Editing an antibody Fv against a heavy-metal-associated domain

The target is a heavy-metal-associated domain-containing protein from an unclassified Caballeronia, possibly a single domain of it.

Target sequence: MKFYVKEIACGGCAQTVRRAIAQVDDVAQVNVDVASKTVEVESTVSEQMIKDALESAGYSATEVRA

Starting heavy chain (HC) and light chain (LC), each numbered sequentially: VH: QVQLQESGPGLVKPSETLSLTCTVSGGSISSEDYSWGWIRQPPGKGLEWIGSIDSYGSTNYNPSLKSRVTISVDTSKNQFSLKMNSMTAADTAVYYCAREPNELGIIGGFPVPGLFDYWGQGTLVTVSS VL: QSALTQPPSVSGAPGQRVAISCTGSSALDGGHNFVHWYQQLPRTAPKLLIYGNSLRASGVPDRFSGSQSGTSASLVITGLQPEDEADYFCQSIDYDLAAYVFGTGTKVTVL

Modelled complex:
Amino acid sequence: MKFYVKEIACGGCAQTVRRAIAQVDDVAQVNVDVASKTVEVESTVSEQMIKDALESAGYSATEVRA
Amino acid sequence: QVQLQESGPGLVKPSETLSLTCTVSGGSISSEDYSWGWIRQPPGKGLEWIGSIDSYGSTNYNPSLKSRVTISVDTSKNQFSLKMNSMTAADTAVYYCAREPNELGIIGGFPVPGLFDYWGQGTLVTVSS
Amino acid sequence: QSALTQPPSVSGAPGQRVAISCTGSSALDGGHNFVHWYQQLPRTAPKLLIYGNSLRASGVPDRFSGSQSGTSASLVITGLQPEDEADYFCQSIDYDLAAYVFGTGTKVTVL
Repeated sequence: MKFYVKEIACGGCAQTVRRAIAQVDDVAQVNVDVASKTVEVESTVSEQMIKDALESAGYSATEVRA
Repeated sequence: QVQLQESGPGLVKPSETLSLTCTVSGGSISSEDYSWGWIRQPPGKGLEWIGSIDSYGSTNYNPSLKSRVTISVDTSKNQFSLKMNSMTAADTAVYYCAREPNELGIIGGFPVPGLFDYWGQGTLVTVSS
Repeated sequence: QSALTQPPSVSGAPGQRVAISCTGSSALDGGHNFVHWYQQLPRTAPKLLIYGNSLRASGVPDRFSGSQSGTSASLVITGLQPEDEADYFCQSIDYDLAAYVFGTGTKVTVL
């Protein structure tokens, strides 16, 4: 799964995103790139569950398709 | 108590590369609680953020400088470094390294990020024409 | 391009109140985007003074206070002291650029 998250702007933002994802899947593989505002997630939970978790933390996620 | 110390040459020739190192003591550079930044201040002028690196190695640069800047970490020496290519007289400044807590408290249910809680003493870099 | 605008200077006599504004073209978001303030004494590194709009850093006297409303933030010094003579910078994040932005700086002079 890959998301664009416009509210990512610093290392602290990235860490909040990682924590929010860990709340719904604590074994997810998460890669956050602050400069491009992208989040890559390898998880068994749905894209909608990831989006909802990020939204609850104040982060609006948009799906990115190759 | 964390301390940051800048080191590197005080004089750089035009068109050459600046290389600075920040040595961190009293804390670990690989801690997931912190990111690490470089800021500069031309003499008698304001502060300009250059870039930062997080504990995962992700870098973020000031768009106006990004084509010339590389920030890296050496965890074995507890250091992070700045390289800036193509130096000009306009790059003459005091260069600071600083620590960024990923969260310093919570306000309104949101973590407080995006600040520099400890700064090095700064090092003057002069670009001689 | 986003910038945080501060008055170049403010002054006051000892014991008086001074206020420093910080105004940005980027929205100050009450959820994610906080304003921080730094004090820079002559020939020294900046020091964190106020963070998260209104929280005082360790050791900062309570005569320093910060606030944020809309696209503007303010640092207030009451009971102005001679040692408060310094440069003051606000700082925030430009979320569009993913960049830290410092204010233009304000010199506080104690008369």

All structures and outcomes here come from computational prediction, and no binding was measured.

1. LC Y95I is predicted to be advantageous relative to the starting design, our first baseline. In CDR-L3, the tyrosine packs against target E7 and A9 and makes a backbone hydrogen bond to target K37. Isoleucine keeps that bond, which needs no particular side chain, but loses the packing. The contacts do not explain the gain. This variant becomes the baseline.

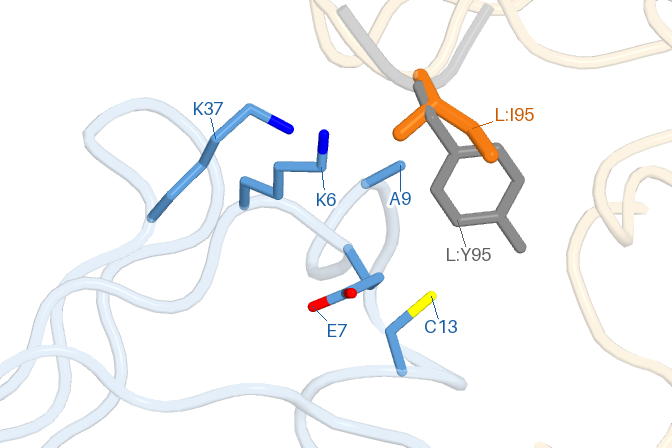
LC Y95I near target E7, A9 and K37, with the old side chain gray, the new one orange and target residues blue. In every panel, a dashed line is a polar contact in that particular model; the description keeps to bonds found in a majority of the models.

2. LC A98R is expected to reduce affinity sharply. The alanine, also in CDR-L3, rests against target A9, and with arginine the complex has no reliable placement. A long, charged side chain probably fits poorly where a methyl group sufficed. The baseline stays.

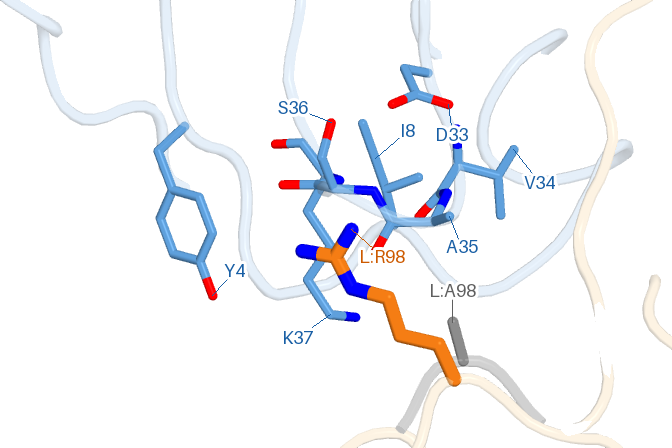
LC A98R with target I8, D33, V34 and K37.

3. With HC E100I and LC I93W, predicted affinity is much lower. HC E100 in CDR-H3 has no lasting target contact, while LC I93 in CDR-L3 packs against target C10. The variant cannot be docked with confidence. Tryptophan may crowd C10, or losing the glutamate may unsettle CDR-H3. Neither edit is kept.

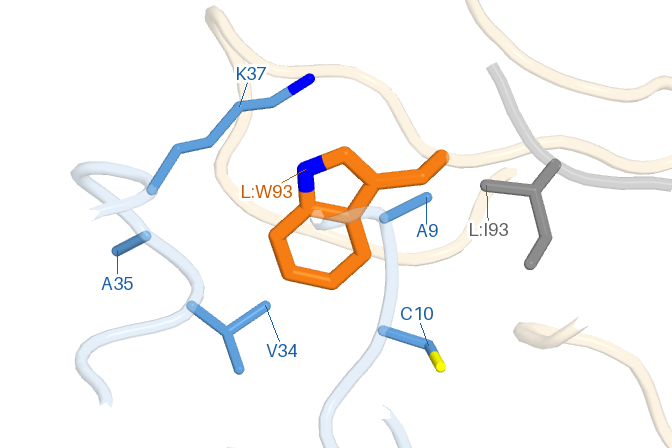
LC I93W with target A9, C10 and V34.

4. HC S58R together with LC I93W is predicted to be severely damaging. The CDR-H2 serine only grazes target V32, D33 and V34, and again no dependable complex emerges. The tryptophan is common to this step and the previous one, which makes bulk beside target C10 the likelier cause, though it is never tested alone. Both edits are dropped.

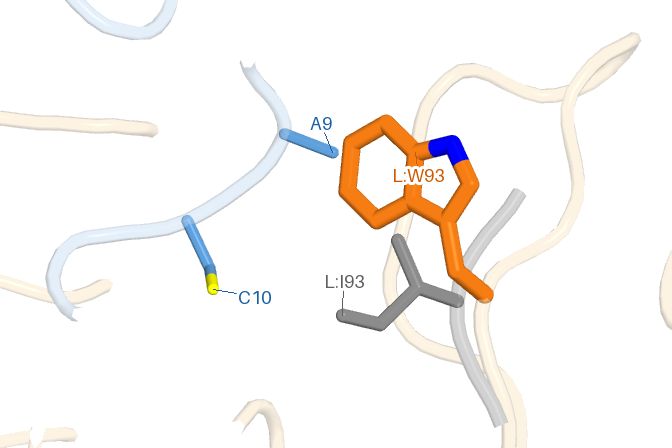
LC I93W beside target A9 and C10.

5. HC E32Q, S58T and F110V are predicted to be tolerated, with little net change. Glutamine in CDR-H1 skims target Q15 as glutamate does, and threonine stays as marginal as serine against target V32 to V34. In CDR-H3, valine gives up a faint touch on target A57, and HC N60 also loses its packing on target V34. The edited side chains apparently contribute little in either form, and the baseline stands.

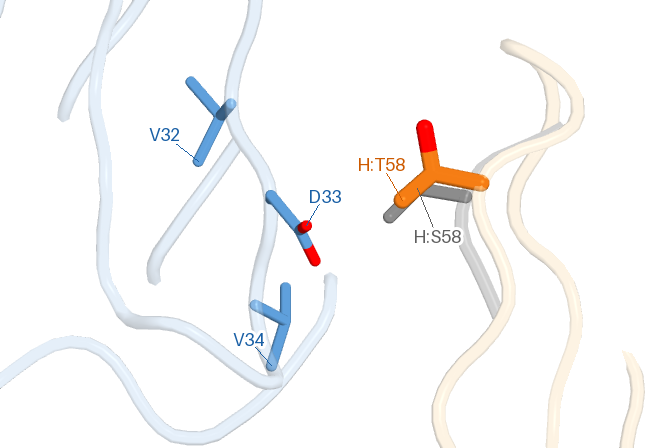
HC S58T next to target V32, D33 and V34.

6. HC S58Y and LC A98F are expected to reduce affinity greatly. Rings replace a serine at the edge of target V32 to V34 and an alanine against target A9, and the binding mode becomes uncertain. Either could be responsible, but step 2 suggests that LC 98 has little spare room. The pair is discarded.

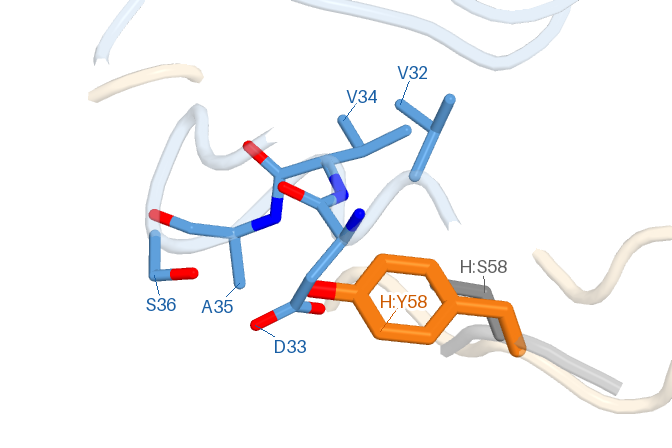
HC S58Y with target V32, D33, V34 and A35.

7. Predicted affinity is far lower with HC Y56W, N102T and G114E. In the baseline, HC Y56 in CDR-H2 packs on target R18. In CDR-H3, N102 lies against target G12 and Q15 and hydrogen-bonds to the G12 backbone, while G114 brushes target C10. No trustworthy pose remains. Putting a charged side chain in place of glycine so near C10 may be costly, but the edits cannot be separated. None is kept.

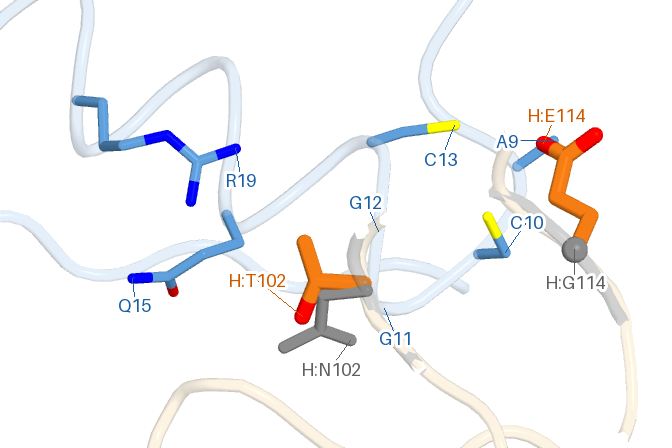
HC N102T and G114E with target C10, G12 and Q15.

8. HC Y56Q, S58R and N60Y, all in CDR-H2, leave predicted affinity about the same. Glutamine loses the contact with target R18. Arginine packs there instead, at the price of bringing positive charges together. The new tyrosine reaches target G11 as well as V34, while HC N102 stops packing on target G12. Gains and losses may cancel, and the baseline is retained. Arginine can evidently fit at HC 58, adding to the suspicion of LC I93W in step 4.

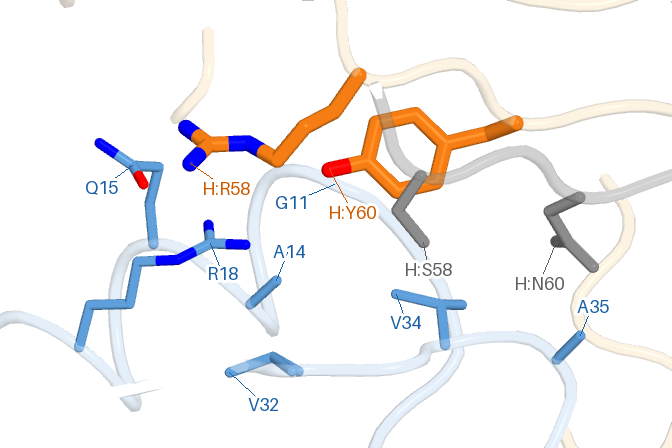
HC N60Y and S58R with target G11, R18 and V34.

9. HC Y56T is predicted to be tolerated, without a gain. Threonine still packs on target R18 and adds a hydrogen bond to it, and HC D54 now forms a salt bridge with the same arginine. These polar contacts may only compensate for the lost ring, since exposed polar groups already bond well with water. The baseline keeps tyrosine.

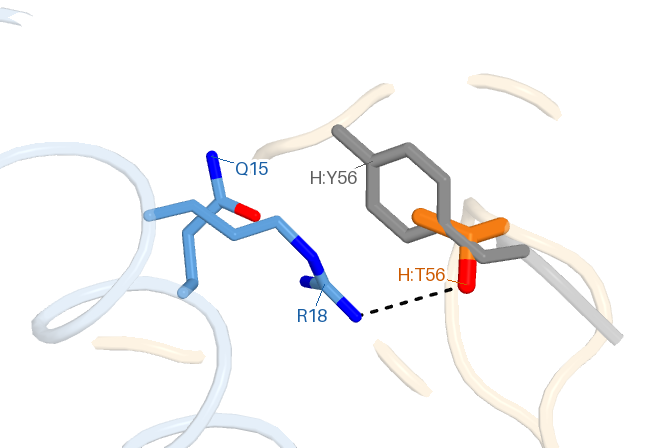
HC Y56T with target Q15 and R18.

10. HC N102H and F110R are expected to enhance affinity. Histidine gives up the hydrogen bond to the target G12 backbone but packs across target G11, G12 and Q15. Glycines leave a helix surface open, which may suit a flat ring. Arginine turns a glancing contact with target A57 into a hydrogen bond to its backbone. Either edit could supply the benefit, and both enter the baseline.

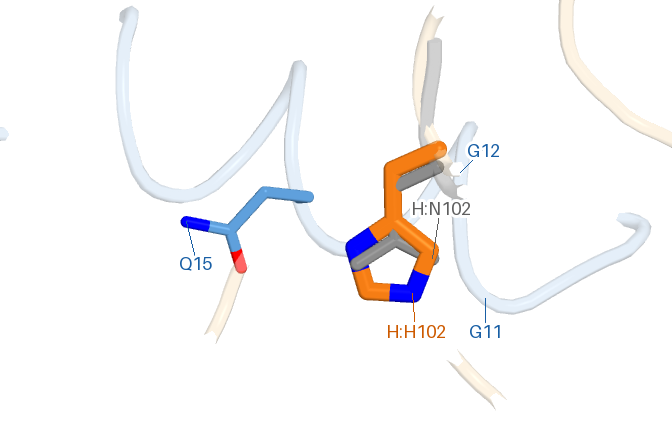
HC N102H with target G11, G12 and Q15.

11. HC D33S has essentially no effect on predicted affinity. The CDR-H1 aspartate is only just in reach of target R19, and serine makes no consistent contact. Elsewhere, HC P113 gains packing on target C13, and LC H32 on target Y59. The peripheral charge seems dispensable, but the edit is not adopted.

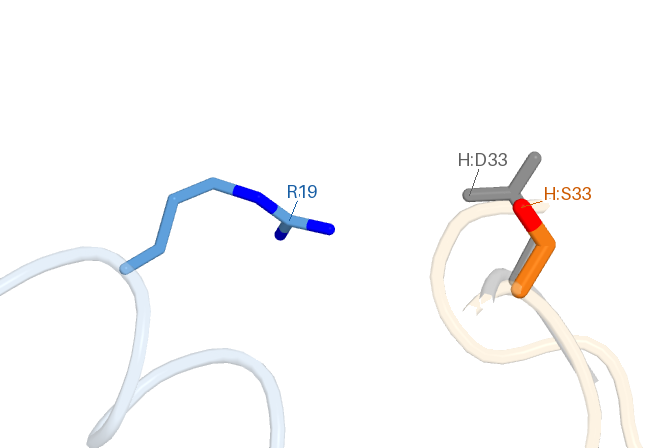
HC D33S near target R19.

12. HC S58Y, this time alone, is predicted to be advantageous. Serine hardly reaches target V32, whereas tyrosine packs against both V32 and D33 on the target's strand. The ring plausibly covers surface that serine and threonine are too short to use. This points to LC A98F as the problem in step 6, although the baseline has since changed. The tyrosine is carried forward.

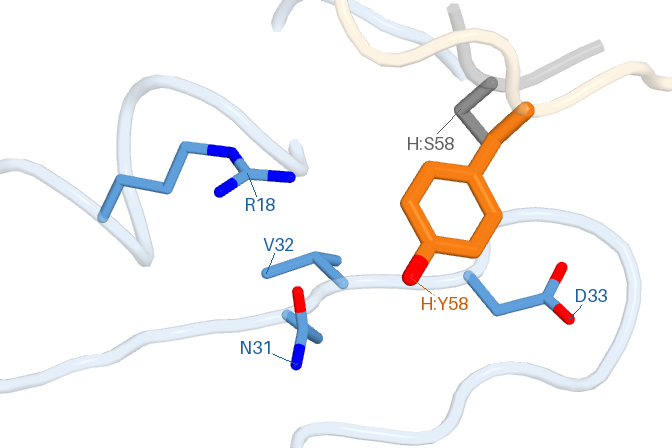
HC S58Y with target R18, V32 and D33.

13. LC G31R is predicted to be tolerated, leaving affinity roughly level. Neither glycine nor arginine at this CDR-L1 position holds a contact with the target, so the added charge probably finds no partner. The baseline is unchanged.

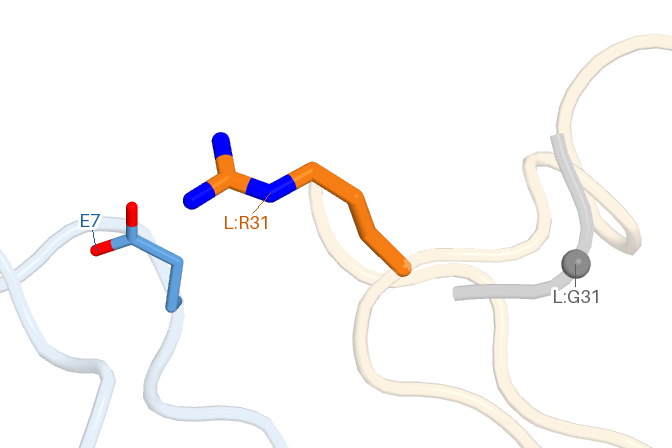
LC G31R and target E7.

14. With HC E32D, HC P113H and LC F34Y, predicted affinity is higher. Aspartate packs on target Q15, which glutamate only skims. Histidine in CDR-H3 keeps proline's packing on target C10 and G12 and extends it to C13. LC 34 in CDR-L1 has no stable contact before or after, and LC I95 loses a contact with target A9 that it makes in this baseline. Fuller coverage of the helix may explain the gain, though no edit is isolated. All three join the baseline.

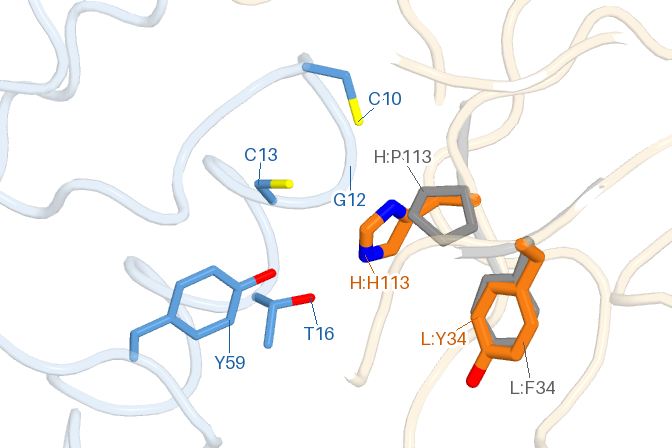
HC P113H and LC F34Y with target C10, G12, C13 and Y59.

15. HC H113S and G114V are predicted to be highly damaging. Serine removes the ring lying against target C10, G12 and C13, valine adds a branched side chain close to C10, and the complex is no longer placed reliably. Lost packing, crowding or a strained loop could each contribute. As in step 7, replacing HC G114 accompanies a large loss. The baseline holds.

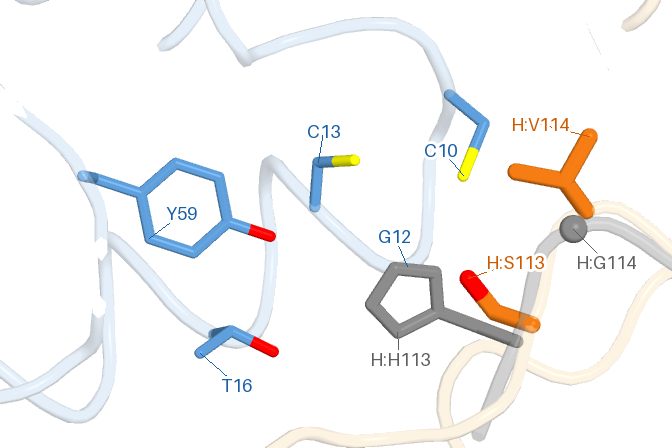
HC H113S and G114V with target C10, G12 and C13.

16. HC T59S, LC H32Q and LC I93F are expected to reduce affinity substantially. The CDR-H2 threonine makes only slight contact with target A35, but the CDR-L1 histidine packs on target E7 and Y59, and the isoleucine on C10. The variant has no well-defined pose. An aromatic at LC 93 is again suspect, though losing the histidine may also matter. None is carried forward.

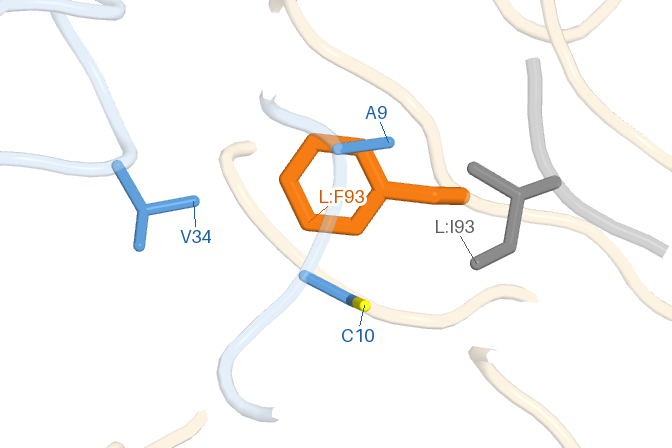
LC I93F with target A9, C10 and V34.

17. LC D96Q and Y100R, both in CDR-L3, make predicted affinity much lower. In the baseline, the aspartate grazes target K6 and K37 and the tyrosine packs on target C10. The variant docks differently: glutamine makes backbone-mediated hydrogen bonds with target K2 and R65 and packs on A66, while arginine forms a salt bridge with target D33. These contacts belong to another pose and do not add to the original interface, which may depend on the ring at C10. Both edits are rejected.

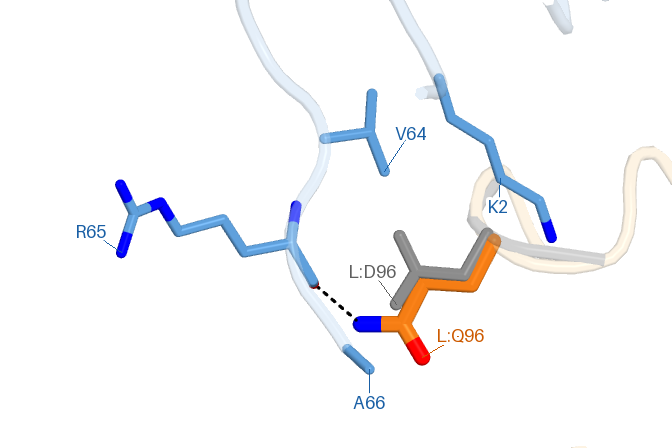
LC D96Q with target K2, R65 and A66.

The best design is the baseline from step 14, carrying HC E32D, S58Y, N102H, F110R and P113H with LC F34Y and Y95I. Its predicted affinity is far higher than at the start, and its interface is modelled with confidence.

Final sequences: VH: QVQLQESGPGLVKPSETLSLTCTVSGGSISSDDYSWGWIRQPPGKGLEWIGSIDSYGYTNYNPSLKSRVTISVDTSKNQFSLKMNSMTAADTAVYYCAREPHELGIIGGRPVHGLFDYWGQGTLVTVSS VL: QSALTQPPSVSGAPGQRVAISCTGSSALDGGHNYVHWYQQLPRTAPKLLIYGNSLRASGVPDRFSGSQSGTSASLVITGLQPEDEADYFCQSIDIDLAAYVFGTGTKVTVL

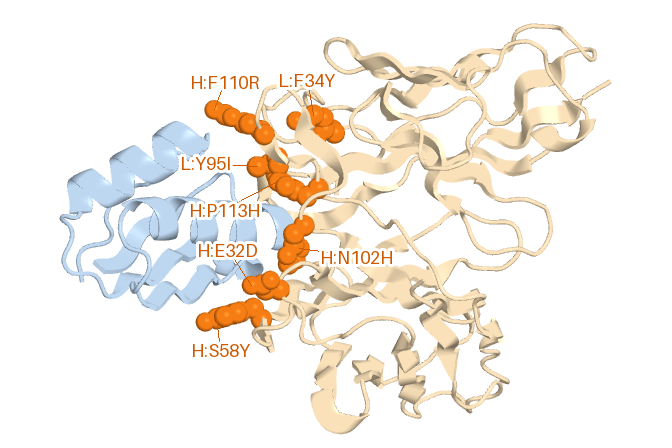
The final complex, with the target pale blue, the binder pale orange and side chains that differ from the start as orange spheres.

The predictions favor close, uncharged packing around target A9 to C13, where a loop enters a helix. LC I93, LC Y100 and HC H113 surround target C10, LC A98 meets A9, and HC H102 covers G11, G12 and Q15. Farther along the helix, HC D32 packs on target Q15, HC P111 on T16 and HC Y56 on R18, while acidic HC E103 pairs with R19. The hydrogen bond from HC R110 seen in step 10 is not among the final contacts.

On the flanks, the two edits that help on their own favor an aromatic at HC 58, against target V32 and D33, and isoleucine at LC 95, which in the final model packs on target E7 and keeps its backbone bond to K37. HC N60 against target V34 and LC H32 against target E7 and Y59 complete the interface.

The predictions argue against a large side chain at LC 98. On the weaker evidence of combined edits, they also disfavor aromatics at LC 93, replacing glycine at HC 114, and giving up the rings at HC 113, LC 32 or LC 100. Extra polar contacts with target R18 and charge added outside the interface bring no predicted gain.